Interface edits in a nanobody against a Flavobacteriaceae thiosulfate sulfurtransferase

The starting design is a 123-residue nanobody (VHH) that sits against a thiosulfate sulfurtransferase from Flavobacteriaceae through its CDR1 and CDR3 loops. All structures and changes in binding described here come from computation, not measurement. Residues are numbered sequentially along each chain, not by an antibody scheme.

Target sequence: MKSSSRILVFCSLLLIACQSQQQGTIKKIDKKTIKTDVIGAEVQLIDVRTPEEFQIGHIDKAVNFNIMDSIMFSKQIITLDKNRPVYLYCRRGNRSNKAAGILSDNGFKIVYDYSGGYDDWSIQN

Starting design: QVQLQESGGGLVQAGGSLRLSCTTSGRDFSLYSHSWFRQAPGEEREFVGAIRSGDGSTDYADSVKGRFTISRDNAKNTFYLQMNSLKTEDTAVYYCAAGPPDAVYLDEYMDYWGQGTQVTVSS

Modelled complex:
């Protein structure tokens, strides 16, 4: 009978550990990393800006998932591979930071947040 | 790299007028929607008004509608808040912000903020 109490305590600790392991890694990255690791590569590159911003200009082969359309955004991230890195950017980091939190909460393992965003990218050089 | 700077704040008597300016450094001024927010001590920041990119449509909070007017000058990268018939309850720090066209009311989605300018309306 006393061994049952030890099993219950162990299960409680496992639940805490399992929940903390569901959080992926979010890492802020810079323009240099985009140039070396993303440009020309087959990666999951997501622009979380509005369609209007995206049409004016975007990075490489980015796909546009507008974070401000929360219902559509939630559907669109299902198309991504949660076990492969996702590279996010927006205009200057605010929206992509929110998007990174959503992806991490939805089981994505590795999320790179290009926090300089398109404003930084479009600066000459 | 985009910077917003408010100017034109100060002390004004009730019933008076004041014009705030927000000058933007950087490119693509006309692609941003521009909003004014304000915050009185001990209160949450509230929307005042905005001018949208594209068609230049404006919106205002009910508390300022008919008294405040927003305009912009693309050649100067500046947008304005003309405040008429000022009341003591208009006393606040006024902030300009720039963001996407769909988010003029939503301070959590603004891309850039000014530092704020104090407006004090005395009776």
């Amino acid at each position: 009978m006393k061994s049952s109490s030890r099993i219950l305590v162990f299960c409680s600790l496992l639940l805490i550990a399992c929940q903390s392991q569901q959080q992926g890694t979010i890492k802020k990255i810079d323009k240099k990393t985009i140039k070396t690791d993303v440009i020309g590569a087959e990666v999951q590159l997501i622009d979380v800006r509005t369609p209007e911003e995206f049409q004016i200009g975007h990075i490489d082969k980015a796909v546009n998932f507008n974070i401000m359309d929360s219902i559509m955004f939630s559907k669109q991230i299902i198309t991504l591979d949660k076990n492969r890195p996702v590279y996010l950017y927006c205009r200057r980091g605010n929206r992509s930071n929110k998007a990174a939190g959503i992806l991490s909460d939805n089981g994505f393992k590795i999320v790179y947040d290009y926090s300089g965003g398109y404003d930084d990218w479009s600066i000459q050089n | 790299q985009v910077q917003l700077q408010e100017s034109g704040g100060g002390l004004v008597q009730a019933g008076g007028s004041l014009r705030l300016s927000c000058t933007t450094s950087g490119r693509d001024f006309s692609l941003y929607s521009h909003s004014w927010f304000r915050q009185a001590p001990g209160e949450e920041r509230e929307f005042v008004g905005a001018i949208r990119s594209g068609d230049g449509s404006t919106d205002y909070a009910d508390s300022v509608k008919g008294r405040f007017t927003i305009s912009r000058d693309n050649a100067k990268n500046t947008f304005y808040l003309q405040m008429n018939s000022l009341k003591t309850e208009d006393t606040a720090v006024y902030y300009c912000a720039a963001g996407p066209p769909d988010a003029v009311y939503l301070d959590e989605y603004m891309d850039y903020w000014g530092q704020g300018t104090q407006v004090t309306v005395s009776s």

The binder's CDR3 covers target M68 and a basic patch formed by R91, R92, R95 and K98. Binder D111 forms salt bridges with target R91 and R95, while the neighboring backbone hydrogen-bonds to target N94. CDR1 reaches target I56, R91, D119 and S122. Each variant is compared with the working design, the best one so far, which is initially this sequence.

The first variant combines L31K, Y32L, P100S and Y109F. Binder L31 rests on target I56, Y32 contacts target R91 and D119, and P100 and Y109 lie against target M68 and R95, with Y109 also reaching target K98. Applied to the working design, these edits are predicted to disfavor binding. The variant has no reliable pose, and no single edit can be blamed.

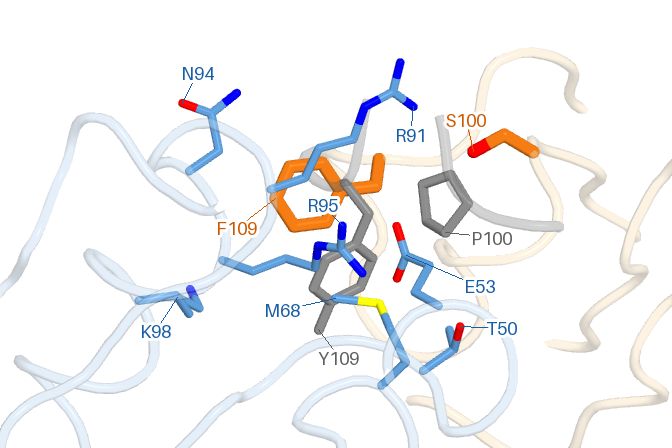
Y109F and P100S near target M68, R95 and K98, with old side chains gray, new ones orange and target residues blue. Dashes in these pictures mark polar contacts in a single prediction; some don't hold up in repeat predictions, and the text doesn't count them.

R27T replaces an arginine that hydrogen-bonds to target S122 and the backbone of target D119. This variant is expected to bind less strongly. Its contacts are uncertain, but threonine is probably too short to span the same gap.

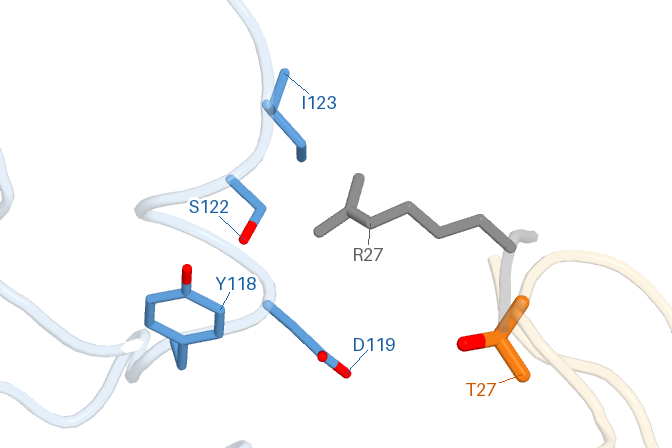
R27T beside target Y118, D119, S122 and I123.

P100N changes the proline lying against target M68 and R95. With the working design as the baseline, it lowers predicted affinity. No dependable pose emerges, although a polar, more flexible residue plausibly gives up both nonpolar contact and the proline's restraint on CDR3.

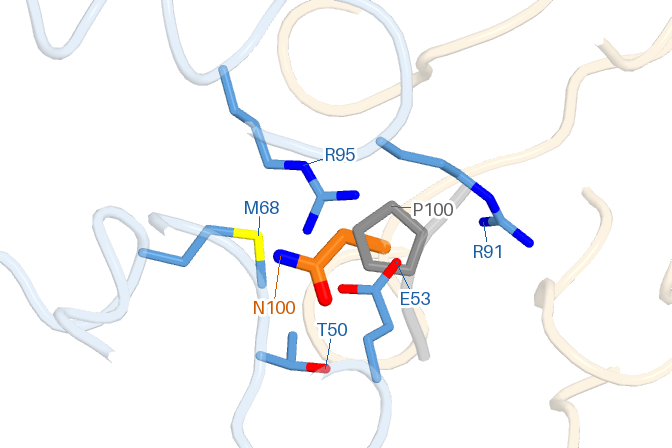
P100N overlaid on the working design's pose, near target M68 and R95.

R27Q and P100Y together replace the arginine at target D119 and S122 and the proline at target M68 and R95. The pair is computed to disfavor binding. The new side chains cannot be placed with confidence, and either a shorter reach at 27 or added bulk at 100 could be responsible.

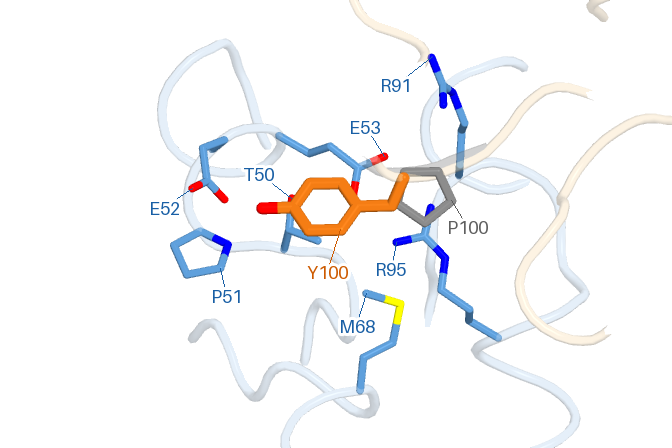
P100Y overlaid on the working design's pose, near target E53, M68 and R95.

R27I replaces the same arginine, while G99W enlarges a glycine that only grazes target R91. This variant is predicted to bind less strongly. Its geometry is unresolved, but the isoleucine side chain cannot form hydrogen bonds, and tryptophan may not fit where glycine does.

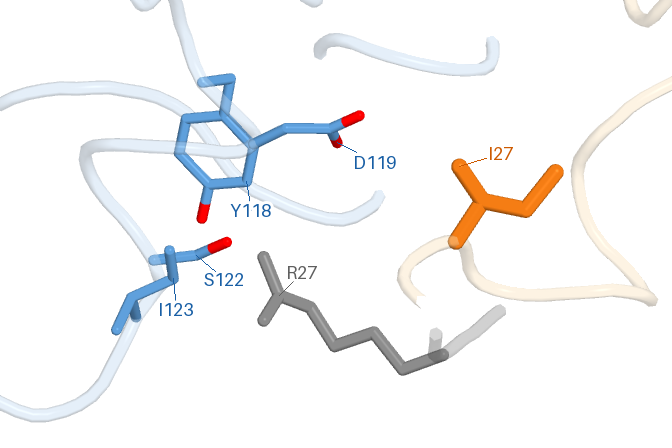
R27I overlaid on the working design's pose, near target D119 and S122.

P100S and M110Y alter the proline on target M68 and R95 and a methionine whose backbone bonds to target N94. Relative to the working design, they lower modelled affinity and leave the pose uncertain. Loss of the proline is a plausible cause given P100N, although the two edits are not separated here.

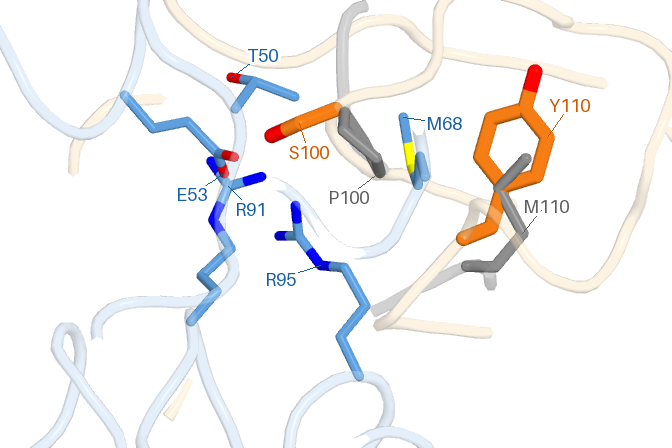
P100S and M110Y overlaid on the working design's pose, with target M68, R91 and R95.

E108A and Y112W come next. Binder E108 lies along target K98 and bonds through its backbone to target N94, while Y112 rests on target R92 and hydrogen-bonds to target D119. Together the edits are predicted to disfavor binding. No new contacts can be assigned, but losing an acid near the basic patch or losing the tyrosine hydroxyl could each matter.

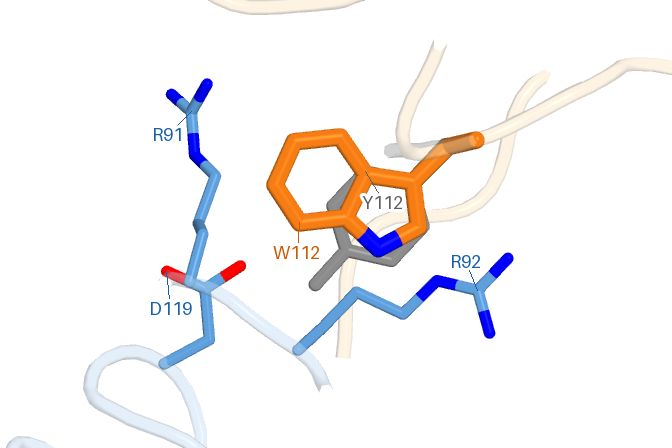
Y112W overlaid on the working design's pose, near target R91, R92 and D119.

A103V enlarges an alanine touching target M68, and M110Y again replaces the methionine beside target N94. The variant is expected to bind less strongly. Without a trustworthy pose the contacts offer no explanation, and the starting sequence remains the working design.

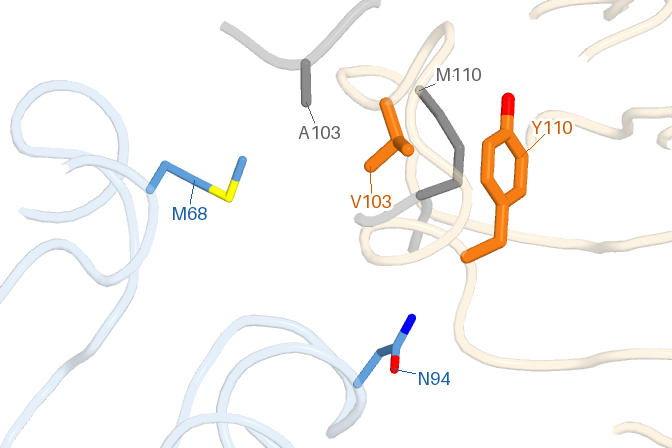
M110Y and A103V with target M68 and N94.

Y32E replaces the tyrosine that lies on target R91 and bonds to target D119, and Y109W replaces the one against target M68, R95 and K98. With the working design as the baseline, the pair raises predicted affinity. Binder E32 forms a salt bridge with target R91, and W109 keeps the tyrosine's contacts while extending to target I67. Elsewhere, binder R27 loses its bond to the backbone of target D119, and binder D28 approaches that like-charged residue. Charge pairing, the indole's broader nonpolar surface or both may outweigh these costs. Both edits are carried forward.

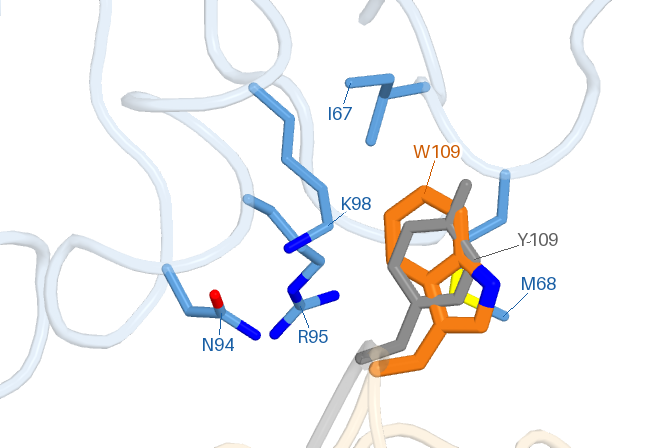
Y109W among target I67, M68, R95 and K98.

L106D changes a CDR3 leucine that makes no persistent contact with the target. Applied to the working design, it is computed to favor binding. The aspartate makes no such contact either, so direct interactions do not explain the gain, though extra negative charge may suit the basic site at a distance. The edit joins the working design.

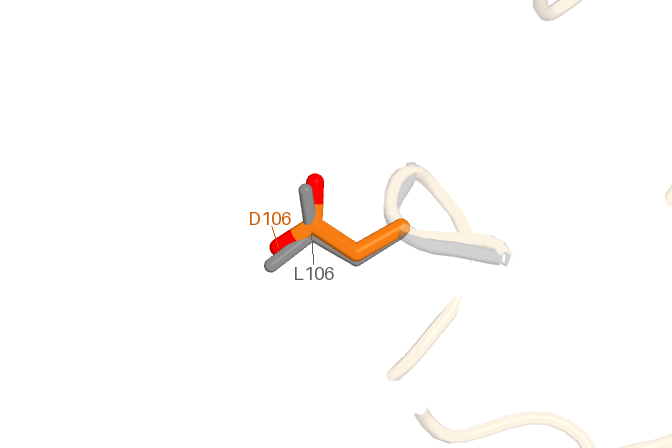
L106D, with no target residue close enough to be drawn.

S53G removes a binder CDR2 side chain that lies outside the interface. The variant is predicted to bind about as strongly. Glycine also stays clear of the target. Binder E108 gains contact with target K98 and binder D102 moves away from target E52, with no evident net benefit, and the edit is not kept.

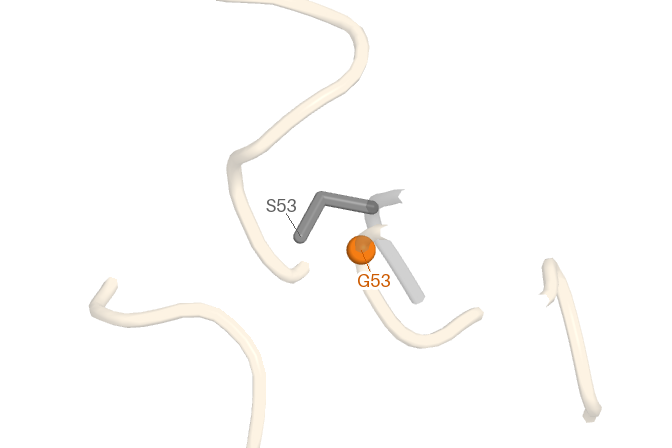
S53G in the binder, with no target residue in drawing range.

E108D shortens a residue whose backbone now hydrogen-bonds to target N94 and K98. It keeps modelled affinity near the baseline. Aspartate preserves those bonds and the charge, which suggests that side-chain length matters little here. The working design retains E108.

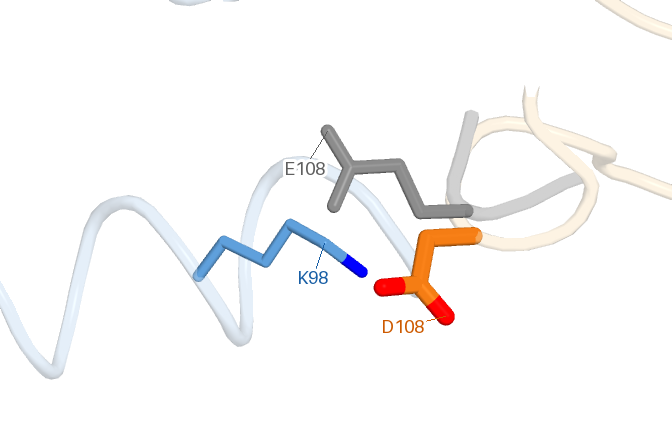
E108D beside target K98.

L31K and M110L replace the leucine on target I56 and the methionine whose backbone bonds to target N94. Applied to the working design, they are predicted to disfavor binding strongly. The pose is undetermined. A charge against nonpolar target I56 is a plausible liability, but L31K is not tested alone.

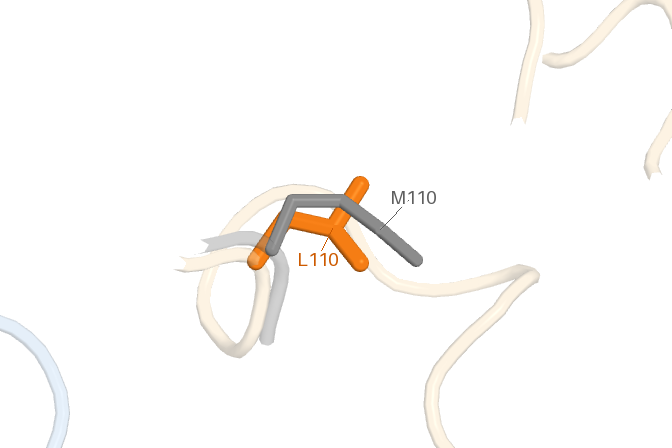
M110L, with no target residue near enough to be shown.

The next variant combines L31I, E32Y, A98E and M110Y. Binder L31 touches target I56, E32 pairs with target R91, A98 has no lasting target contact, and the M110 backbone bonds to target N94. This variant is predicted to bind far more strongly. Binder E98 now supplies a salt bridge to target R91, while the restored Y32 hydrogen-bonds to that arginine and lies against both it and target E53. Binder I31 and Y110 keep their predecessors' contacts. Nearby, binder P101 and D111 gain packing against target T50 and R92, respectively. Binder D28 and D102 move away from like charges, and A103 leaves target M68.

Placing the acid at binder position 98 may let a carboxylate and an aromatic ring engage target R91 together, although no edit is isolated. M110Y, present in two earlier variants that ranked lower, is at least tolerated in this setting. All four edits are carried forward.

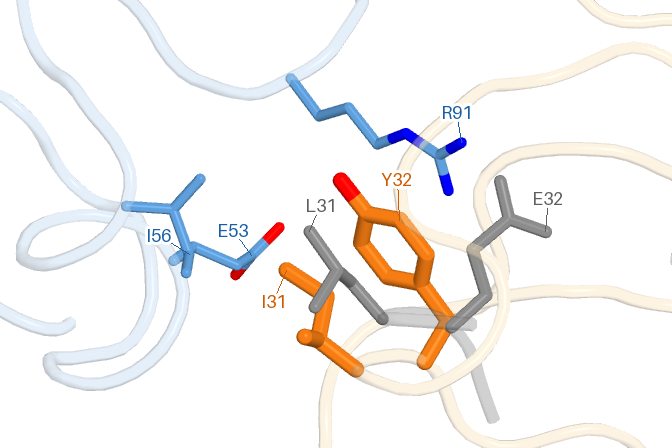
E32Y and L31I with target E53, I56 and R91.

D28I, I31L, P101Y and D111I are applied together. Binder D28 brushes target I56, I31 rests on it, P101 lies against target T50 and E53, and D111 forms salt bridges with target R91 and R95. Against the working design, the set sharply lowers predicted affinity. No reliable pose is obtained. Isoleucine cannot replace the charge pairing of D111, which is a likely cost, but the other edits may contribute.

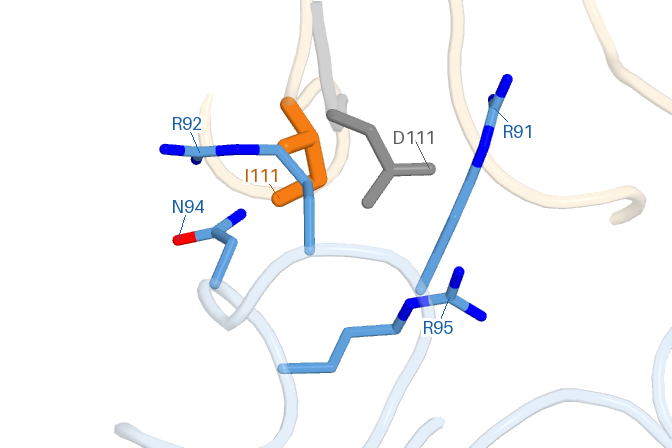
D111I overlaid on the working design's pose, among target R91, R92, N94 and R95.

Another variant carries D28W, Y32F, E98Q and P101Q. Binder D28 skims target I56, Y32 and E98 hold target R91 by a hydrogen bond and a salt bridge, and P101 covers target T50 and E53. The combination is computed to disfavor binding strongly. Binder F32 keeps the ring's packing without its hydrogen bond, Q98 offers a hydrogen bond in place of the salt bridge, and Q101 only grazes target E52. The binder E108 backbone also releases target N94. New packing of binder W28 on target I56 and binder D102 on target M68 apparently cannot offset these losses.

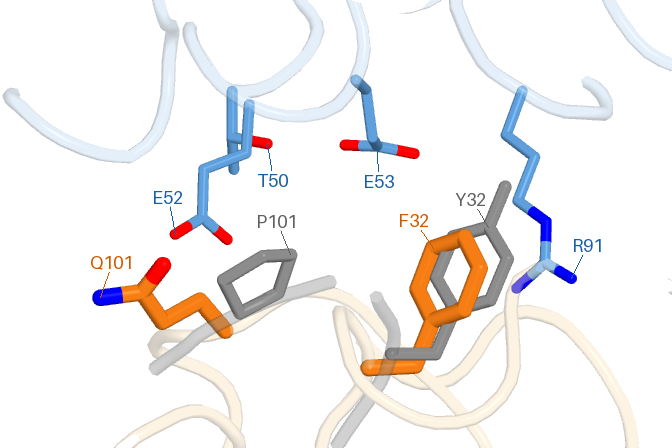
Y32F and P101Q near target T50, E52, E53 and R91.

S53G, E98A, D102M and Y105R form a further set. Binder E98 pairs with target R91, D102 lightly touches target M68, and S53 and Y105 have no stable target contact. The variant is expected to bind far less strongly. Its contacts cannot be established, but removing two acids and adding an arginine probably suits the basic site poorly. S53G was about neutral alone on an earlier design, making it the least likely cause.

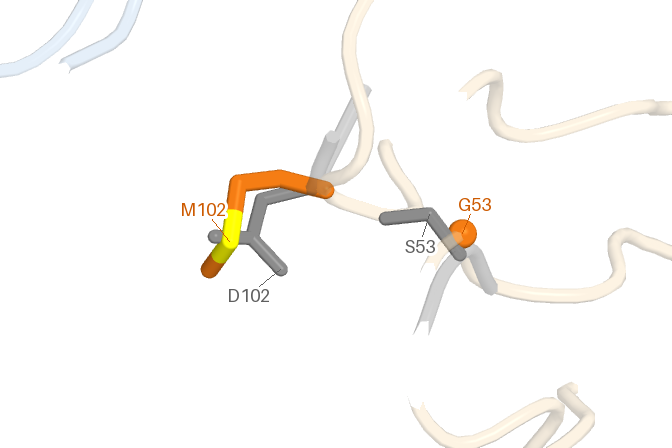
D102M and S53G overlaid on the working design's pose, with no target residue close enough to be drawn.

The best design overall differs from the start by L31I, A98E, L106D, Y109W and M110Y. It is predicted to bind far more strongly than the starting design, and its interface is modelled with confidence.

Final design: QVQLQESGGGLVQAGGSLRLSCTTSGRDFSIYSHSWFRQAPGEEREFVGAIRSGDGSTDYADSVKGRFTISRDNAKNTFYLQMNSLKTEDTAVYYCAEGPPDAVYDDEWYDYWGQGTQVTVSS

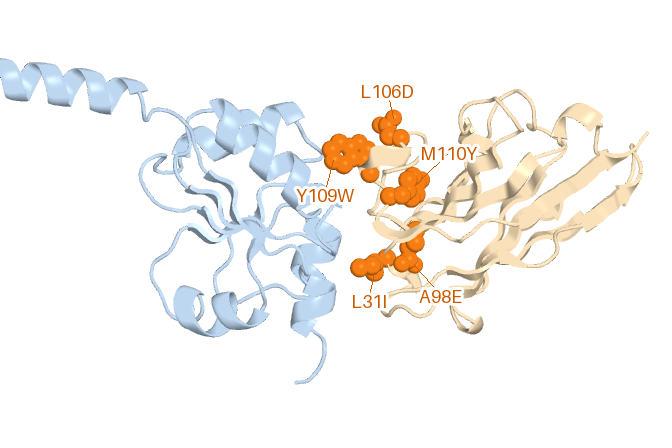
The final complex, with the target pale blue, the binder pale orange and side chains that differ from the start as orange spheres.

The predictions favor a binder that meets this target's arginines with acids and aromatic rings. Binder E98 and D111 pair with target R91, and D111 also with target R95. Tyrosines at binder positions 32 and 112 pack around target R91 and hydrogen-bond to target R91 and D119, respectively. The favored packing residues are tryptophan at 109 against target I67, M68, R95 and K98, an aliphatic side chain at 31 against target I56, and prolines at 100 and 101. Binder positions 108 and 110 hold target N94 through their backbones, with either acid acceptable at 108, and aspartate is preferred to leucine at 106 despite having no direct partner.

The predictions argue against replacing binder P100 or shortening R27, although that arginine is tested only in the starting design and is not among the final contacts. On the less direct evidence of combined edits, they also disfavor lysine at 31, added positive charge in CDR3, and loss of the acids at 98 and 111.